Designing a nanobody against fish profilin

The nanobody covers a mostly helical surface of profilin, an actin-binding protein, here from a teleost fish. The patch brings together the two ends of the target's chain and mixes aromatic and methionine side chains with charged ones. All structures and outcomes here are model predictions, and experiments could show something different.

Target sequence: MSWIGYVTSLMDRGYTVDAAIVGCLTGQESVWAAHPGGDFERITPHEIQRLLIKDRGELFSNGLTLANTKCTVLRDRLNEDGVFTMDLRTKGTELQPDTFNICVGKSGQALVLVKGKKDVHGGKLNPMVDDMAAYLRKANL

Starting nanobody: QVQLVESGGGLVQVGGSLRLSCVVSGSLDSRSVLGWYRQAPGKRREMVADIAGRYIKFYAGSVKGRFTISRDNAKKTSYLQMNNVKPEDTGVYYCRLLQSGIYWGQGTQVTVSS

Predicted starting complex, target first:
Amino acid sequence: MSWIGYVTSLMDRGYTVDAAIVGCLTGQESVWAAHPGGDFERITPHEIQRLLIKDRGELFSNGLTLANTKCTVLRDRLNEDGVFTMDLRTKGTELQPDTFNICVGKSGQALVLVKGKKDVHGGKLNPMVDDMAAYLRKANL
Amino acid sequence: QVQLVESGGGLVQVGGSLRLSCVVSGSLDSRSVLGWYRQAPGKRREMVADIAGRYIKFYAGSVKGRFTISRDNAKKTSYLQMNNVKPEDTGVYYCRLLQSGIYWGQGTQVTVSS
């Protein structure tokens, strides 16, 4: 199974606008695959590293970026056994005033990222992200 | 122990439809992977479809758009809906469960006739 096949499975849900699988091992952070033409193609190693920082309170205080898009952390259970998800919301700008929910799921070697269409609740994103991350963990990824 | 029993195989005409079922006895993890594999005479067993948890599905290129995998966790059952079948779909179809280990059913024969 190619990495783009995993992204296709995430995009086939009908309520997602962007998706990516990114490697998260220390020193090897990179986008493995992302939805063609979506913003997640441009996620940087630094942005991946920031998702994984030990001081989780700092993320709540200062936020983060994904492909240079500012996000706030809504809920962080990324390191919680049996959950492994984190909920984000993009910040609106004058050029793009809408906000979008993003769910991040963690496997052993990767993060699964999904951005919902406008007005899609993060709770709708969580189960698909959880299923994919669990699938990757069963494949030792 | 965990056992898988397939049913629904049989003879189907080219262009027709058939639905396979796989019932899991014993423990079924809601995050498990249920899959369908097939083997034609003289060929290696190949993946047809997987469903990971409830929402994530994968298909072999040869069946995408024609076959649909689904699962019902309350009934501990995986389904493979085979539409617009072709002669090359002929083979023994095996259910596979991946959770704490790998489990296989005994298979059900599907034969596509002209």

Residues are numbered sequentially along each chain, not by an antibody scheme. Each round makes substitutions in the incumbent, the best nanobody so far, and is judged against it.

1. What do G53L and I56V do in CDR2? The pair is predicted to be very harmful. In the incumbent, Gly53 grazes the target's Asp131, and Ile56 packs against its Asp131 and Met132. The variant adds bulk at one site and trims it at the other, and it has no reliable pose to show which matters.

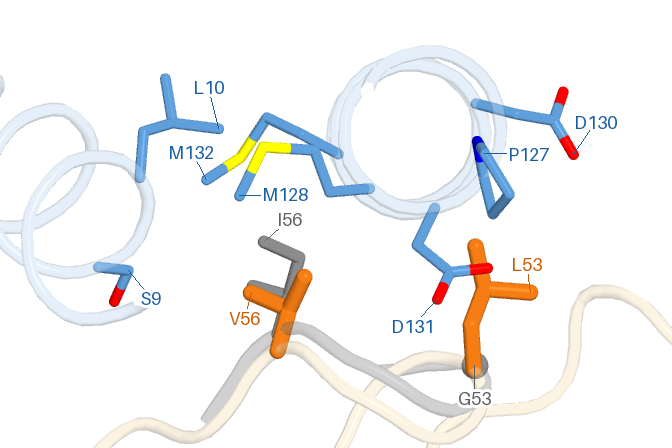
G53L and I56V overlaid on the incumbent's pose, with old side chains gray, new ones orange and target residues, including Asp131 and Met132, blue. Each close-up shows one of several predicted models, with close polar atoms joined by dashes; a bond that most other predictions lack is treated as absent in the text.

2. How do G53A and K57R fare? They come out far behind in the prediction. Lys57 hydrogen-bonds to the target's Ser9 through backbone, and arginine keeps its charge, while alanine adds only a methyl group at 53. Modest as both are, the model cannot place this variant with confidence.

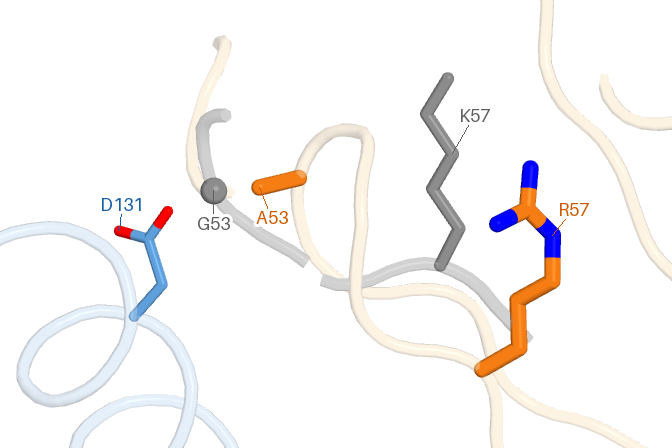
G53A and K57R, with the target's Asp131.

3. What about I56Y alone? It is computed to be strongly unfavorable, with no dependable pose. Tyrosine is much larger than the isoleucine lying against the target's Asp131 and Met132, and it may lack room among its present neighbors.

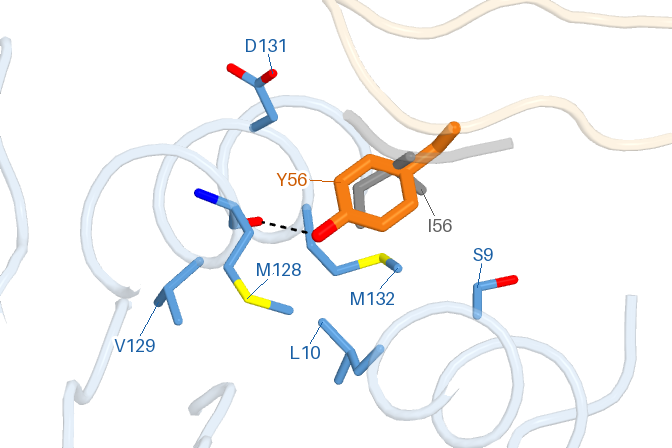
I56Y near the target's Ser9, Leu10, Asp131 and Met132.

4. What happens with S32V in CDR1 and Y55W in CDR2? The variant falls far behind in the prediction, and its placement is uncertain. Ser32 only brushes the target's Lys138, whereas Tyr55 packs on its Arg13, Pro127 and Met128. A bulkier ring could disturb that fit, but the valine is not tested separately.

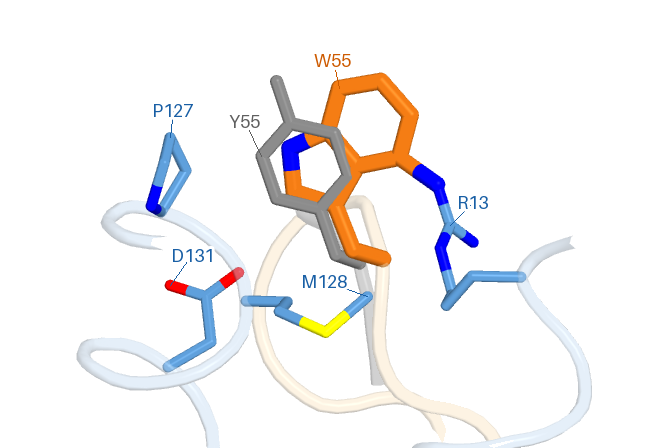
Y55W with the target's Arg13, Pro127, Met128 and Asp131.

5. How does A52I affect CDR2? It is predicted to be very harmful. Ala52 rests against the target's Tyr135, and with isoleucine no convincing complex emerges. The likely reading is that a methyl group fits here and a branched side chain crowds the ring.

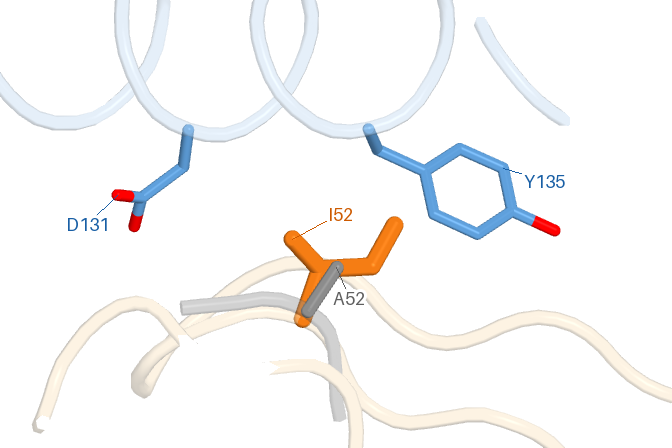
A52I beside the target's Asp131 and Tyr135.

6. What comes of Y55V with F58W? The computed result is strongly unfavorable. Phe58 sits among the target's Met1, Tyr6, Ser9, Met132 and Tyr135, a largely hydrophobic cluster. Tryptophan needs more space there, and valine gives up the ring at 55. Either could explain why no clear pose is found.

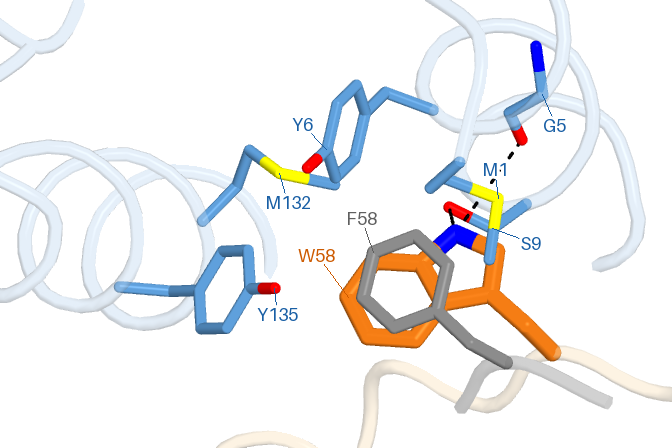
F58W among the target's Met1, Tyr6, Ser9, Met132 and Tyr135.

7. And F58N by itself? It lands far behind in the prediction, without a trustworthy pose. Asparagine puts a small polar amide where phenylalanine meets the target's methionines and tyrosines, which suggests that this site needs a nonpolar occupant.

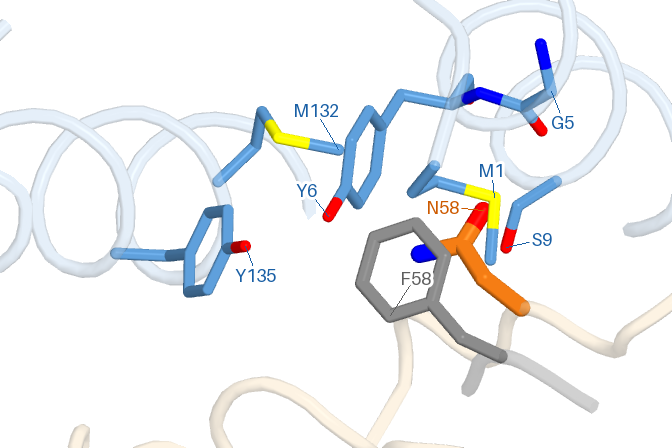
F58N with the target's Met1, Tyr6, Met132 and Tyr135.

8. What if a hydroxyl group moves between rings, through Y55F and F58Y? The exchange is predicted to be very harmful. Position 55, by the target's Arg13, loses the hydroxyl, and position 58 gains one in hydrophobic surroundings. The binder can no longer be placed reliably, and the two effects cannot be separated.

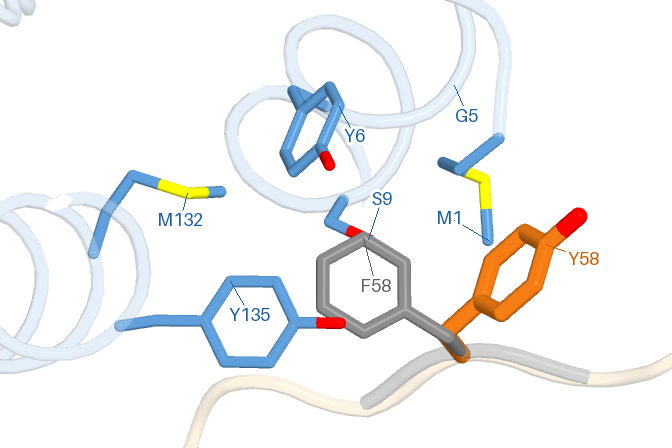
F58Y overlaid on the incumbent's pose, near the target's Tyr6, Met132 and Tyr135.

9. Where do K57Y and F58L lead? They come out ahead in the prediction and enter the incumbent. Tyr57 keeps the backbone hydrogen bond to the target's Ser9, while Leu58 packs on its Tyr6 and Tyr135, a narrower footprint than phenylalanine's. Elsewhere, the binder's Asp50 gains a hydrogen bond to Tyr135, and the target's Asp131 gains a salt bridge from Arg31 and packing from Tyr55. The interface seems to settle differently, though neither substitution can take sole credit.

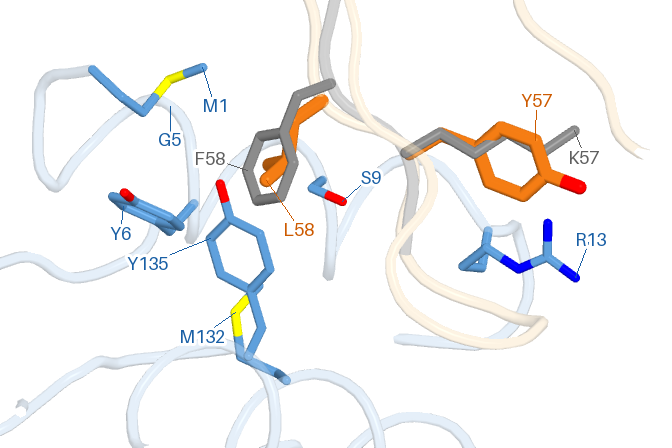
K57Y and F58L with the target's Tyr6, Ser9, Arg13 and Tyr135.

10. What does L58Y do in this setting? It is computed to be strongly unfavorable. Leucine's packing on the target's Tyr6 and Tyr135 gives way to an uncertain pose. Since phenylalanine is accommodated in the starting design, tyrosine's extra length or polarity is a plausible cause.

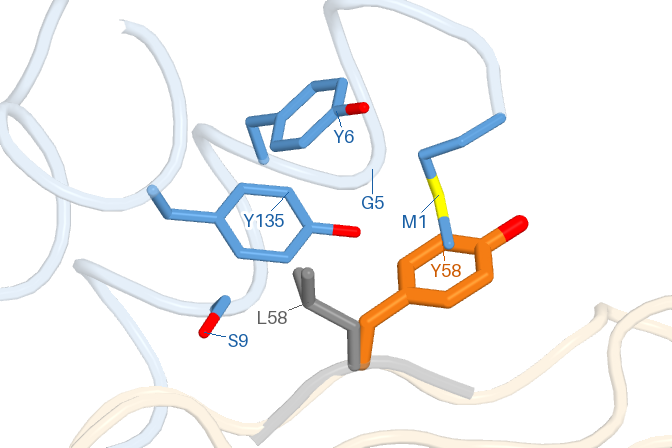
L58Y overlaid on the incumbent's pose, beside the target's Tyr6 and Tyr135.

11. How about V33T in CDR1 with L98V in CDR3? The combination is predicted to be helpful, and both are carried forward. Threonine has nearly valine's shape and still packs on the target's Tyr135. Val98 only skims the target's Lys138, where leucine makes fuller contact. These contacts do not explain the gain.

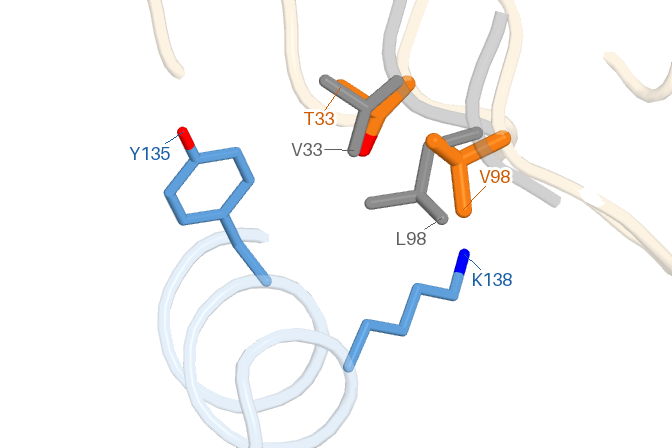
V33T and L98V with the target's Tyr135 and Lys138.

12. What is the effect of G53S alone? The prediction puts it far behind, with no credible pose. Gly53 hardly contacts the target's Asp131, so its value may lie in leaving space or in permitting a backbone shape that other residues resist.

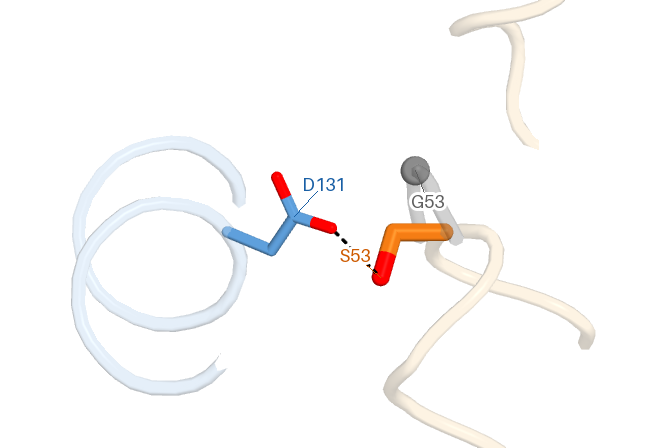
G53S next to the target's Asp131.

13. How do R31W and Y57N compare with the incumbent? They are predicted to be very harmful, and the pose becomes unreliable. Tryptophan cannot reproduce Arg31's salt bridge with the target's Asp130, and asparagine removes the ring at 57, whose link to the target's Ser9 runs through backbone. The lost charge is a reasonable suspect, but is not isolated.

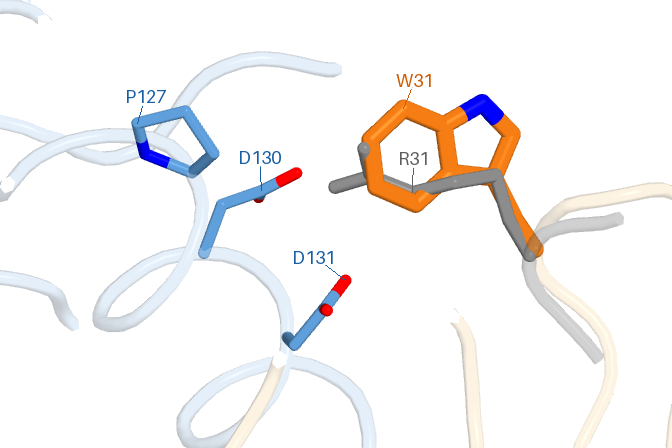
R31W overlaid on the incumbent's pose, near the target's Pro127, Asp130 and Asp131.

14. What does I56Y do in the current incumbent? This time it is computed to be favorable, and it is kept. Tyr56 retains isoleucine's packing on the target's Asp131 and Met132, extends it to Ser9, Leu10 and Tyr135, and hydrogen-bonds to Ser9. The binder's Tyr57 leaves Ser9 to pack on and hydrogen-bond with the target's Arg13. Perhaps the smaller Leu58 frees room that is missing in round 3, although positions 33, 57 and 98 also differ.

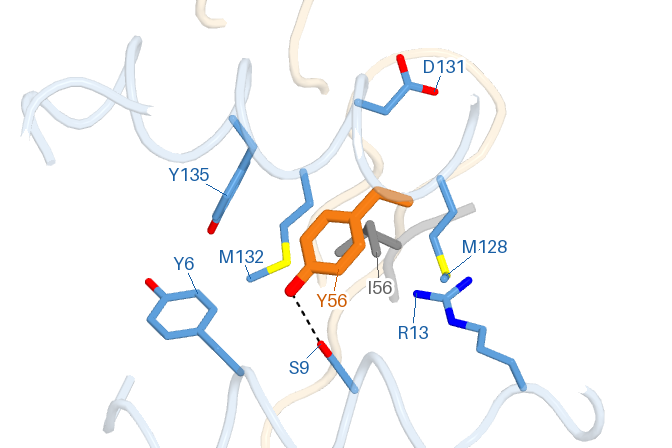
I56Y with the target's Ser9, Arg13, Asp131, Met132 and Tyr135.

15. What follows from Y56L and L58T? The pair trails by a wide margin in the prediction and yields no firm pose. Leucine cannot supply Tyr56's side-chain hydrogen bond to the target's Ser9. Threonine is shorter and more polar than Leu58, which now packs on the target's Met1, Tyr6 and Tyr135. Both changes may leave the interface underfilled.

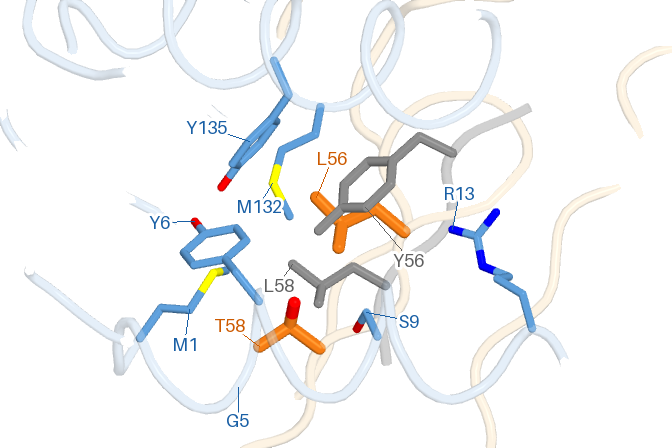
Y56L and L58T with the target's Met1, Tyr6, Ser9, Met132 and Tyr135.

16. What about T33S with Y55F? They are computed to be strongly unfavorable. Ser33 still touches the target's Tyr135, and Phe55 packs on its Arg13, Met128 and Asp131, but loses the Pro127 contact and the backbone hydrogen bond with Arg13. The binder's Tyr56 gives up its bond to Ser9 for one to Met128's backbone, and both it and Asp50 stop packing on Tyr135. A new salt bridge from Arg54 to the target's Asp131 apparently does not compensate.

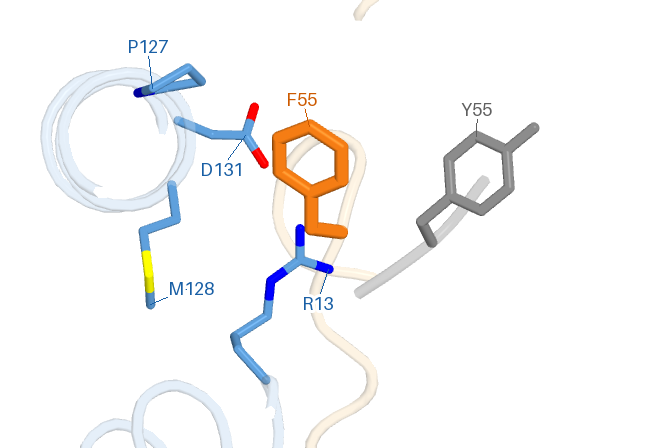
Y55F with the target's Arg13, Pro127, Met128 and Asp131, the incumbent overlaid on the new pose.

17. How does G53I fare? It is predicted to be very harmful, leaving the binder's position unresolved. Isoleucine puts a branched side chain where glycine just reaches the target's Asp131. Every variant replacing this glycine falls far behind, consistent with a tight space or a backbone constraint.

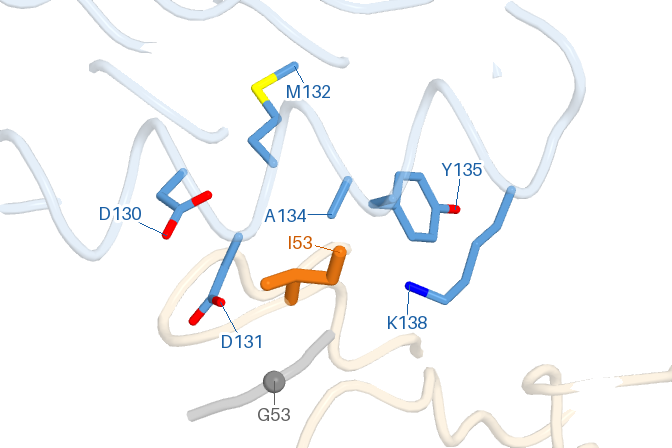
G53I overlaid on the incumbent's pose, near the target's Asp131 and Tyr135.

18. What do R54D and Y56P bring? They come out far behind in the prediction, with no well-defined complex. Arg54 makes a backbone hydrogen bond to the target's Asp131, and aspartate would put a like charge nearby. Proline removes Tyr56's ring and hydroxyl and restricts the backbone. Either could be responsible.

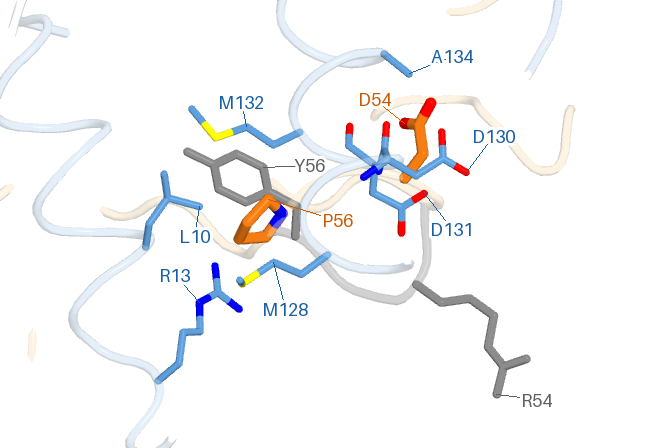
R54D and Y56P overlaid on the incumbent's pose, near the target's Asp130, Asp131 and Met132.

The best design is the incumbent from round 14, carrying V33T, I56Y, K57Y, F58L and L98V. It comes out far ahead of the start in the prediction, with a confidently modelled interface.

Final nanobody: QVQLVESGGGLVQVGGSLRLSCVVSGSLDSRSTLGWYRQAPGKRREMVADIAGRYYYLYAGSVKGRFTISRDNAKKTSYLQMNNVKPEDTGVYYCRLVQSGIYWGQGTQVTVSS

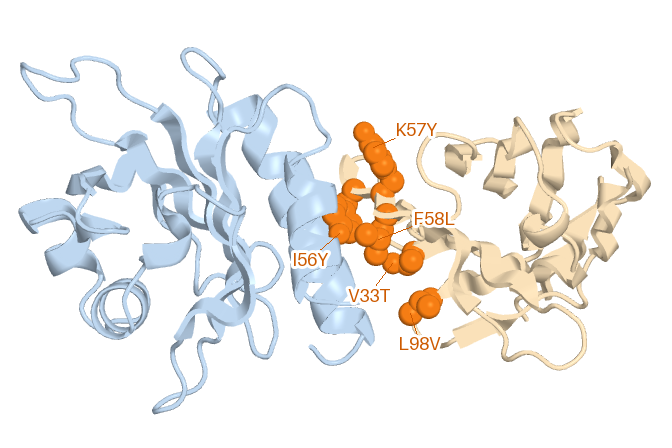
The final complex, with profilin pale blue, the nanobody pale orange and side chains that differ from the start as orange spheres.

The predictions favor an interface carried by CDR2. They prefer tyrosine at 55 against the target's Pro127, Met128 and Asp131, and at 57 against its Arg13, though neither is tested alone. Position 58 suits a nonpolar residue, leucine in the best design, beside the target's Met1, Tyr6 and Tyr135. Tyrosine at 56 spans the target's Ser9 and Met132, but is favored only once the other substitutions are in place.

Around this core, the binder's Thr33, Asp50 and Ala52 meet the target's Tyr135, and its Val98 lies against Lys138. Its Arg31 and framework Lys64 pair with the target's Asp130 and Asp12, so positive charge appears to suit those spots. The predictions argue most directly against replacing Gly53, putting a bulky residue such as isoleucine at 52, or placing asparagine or tyrosine at 58.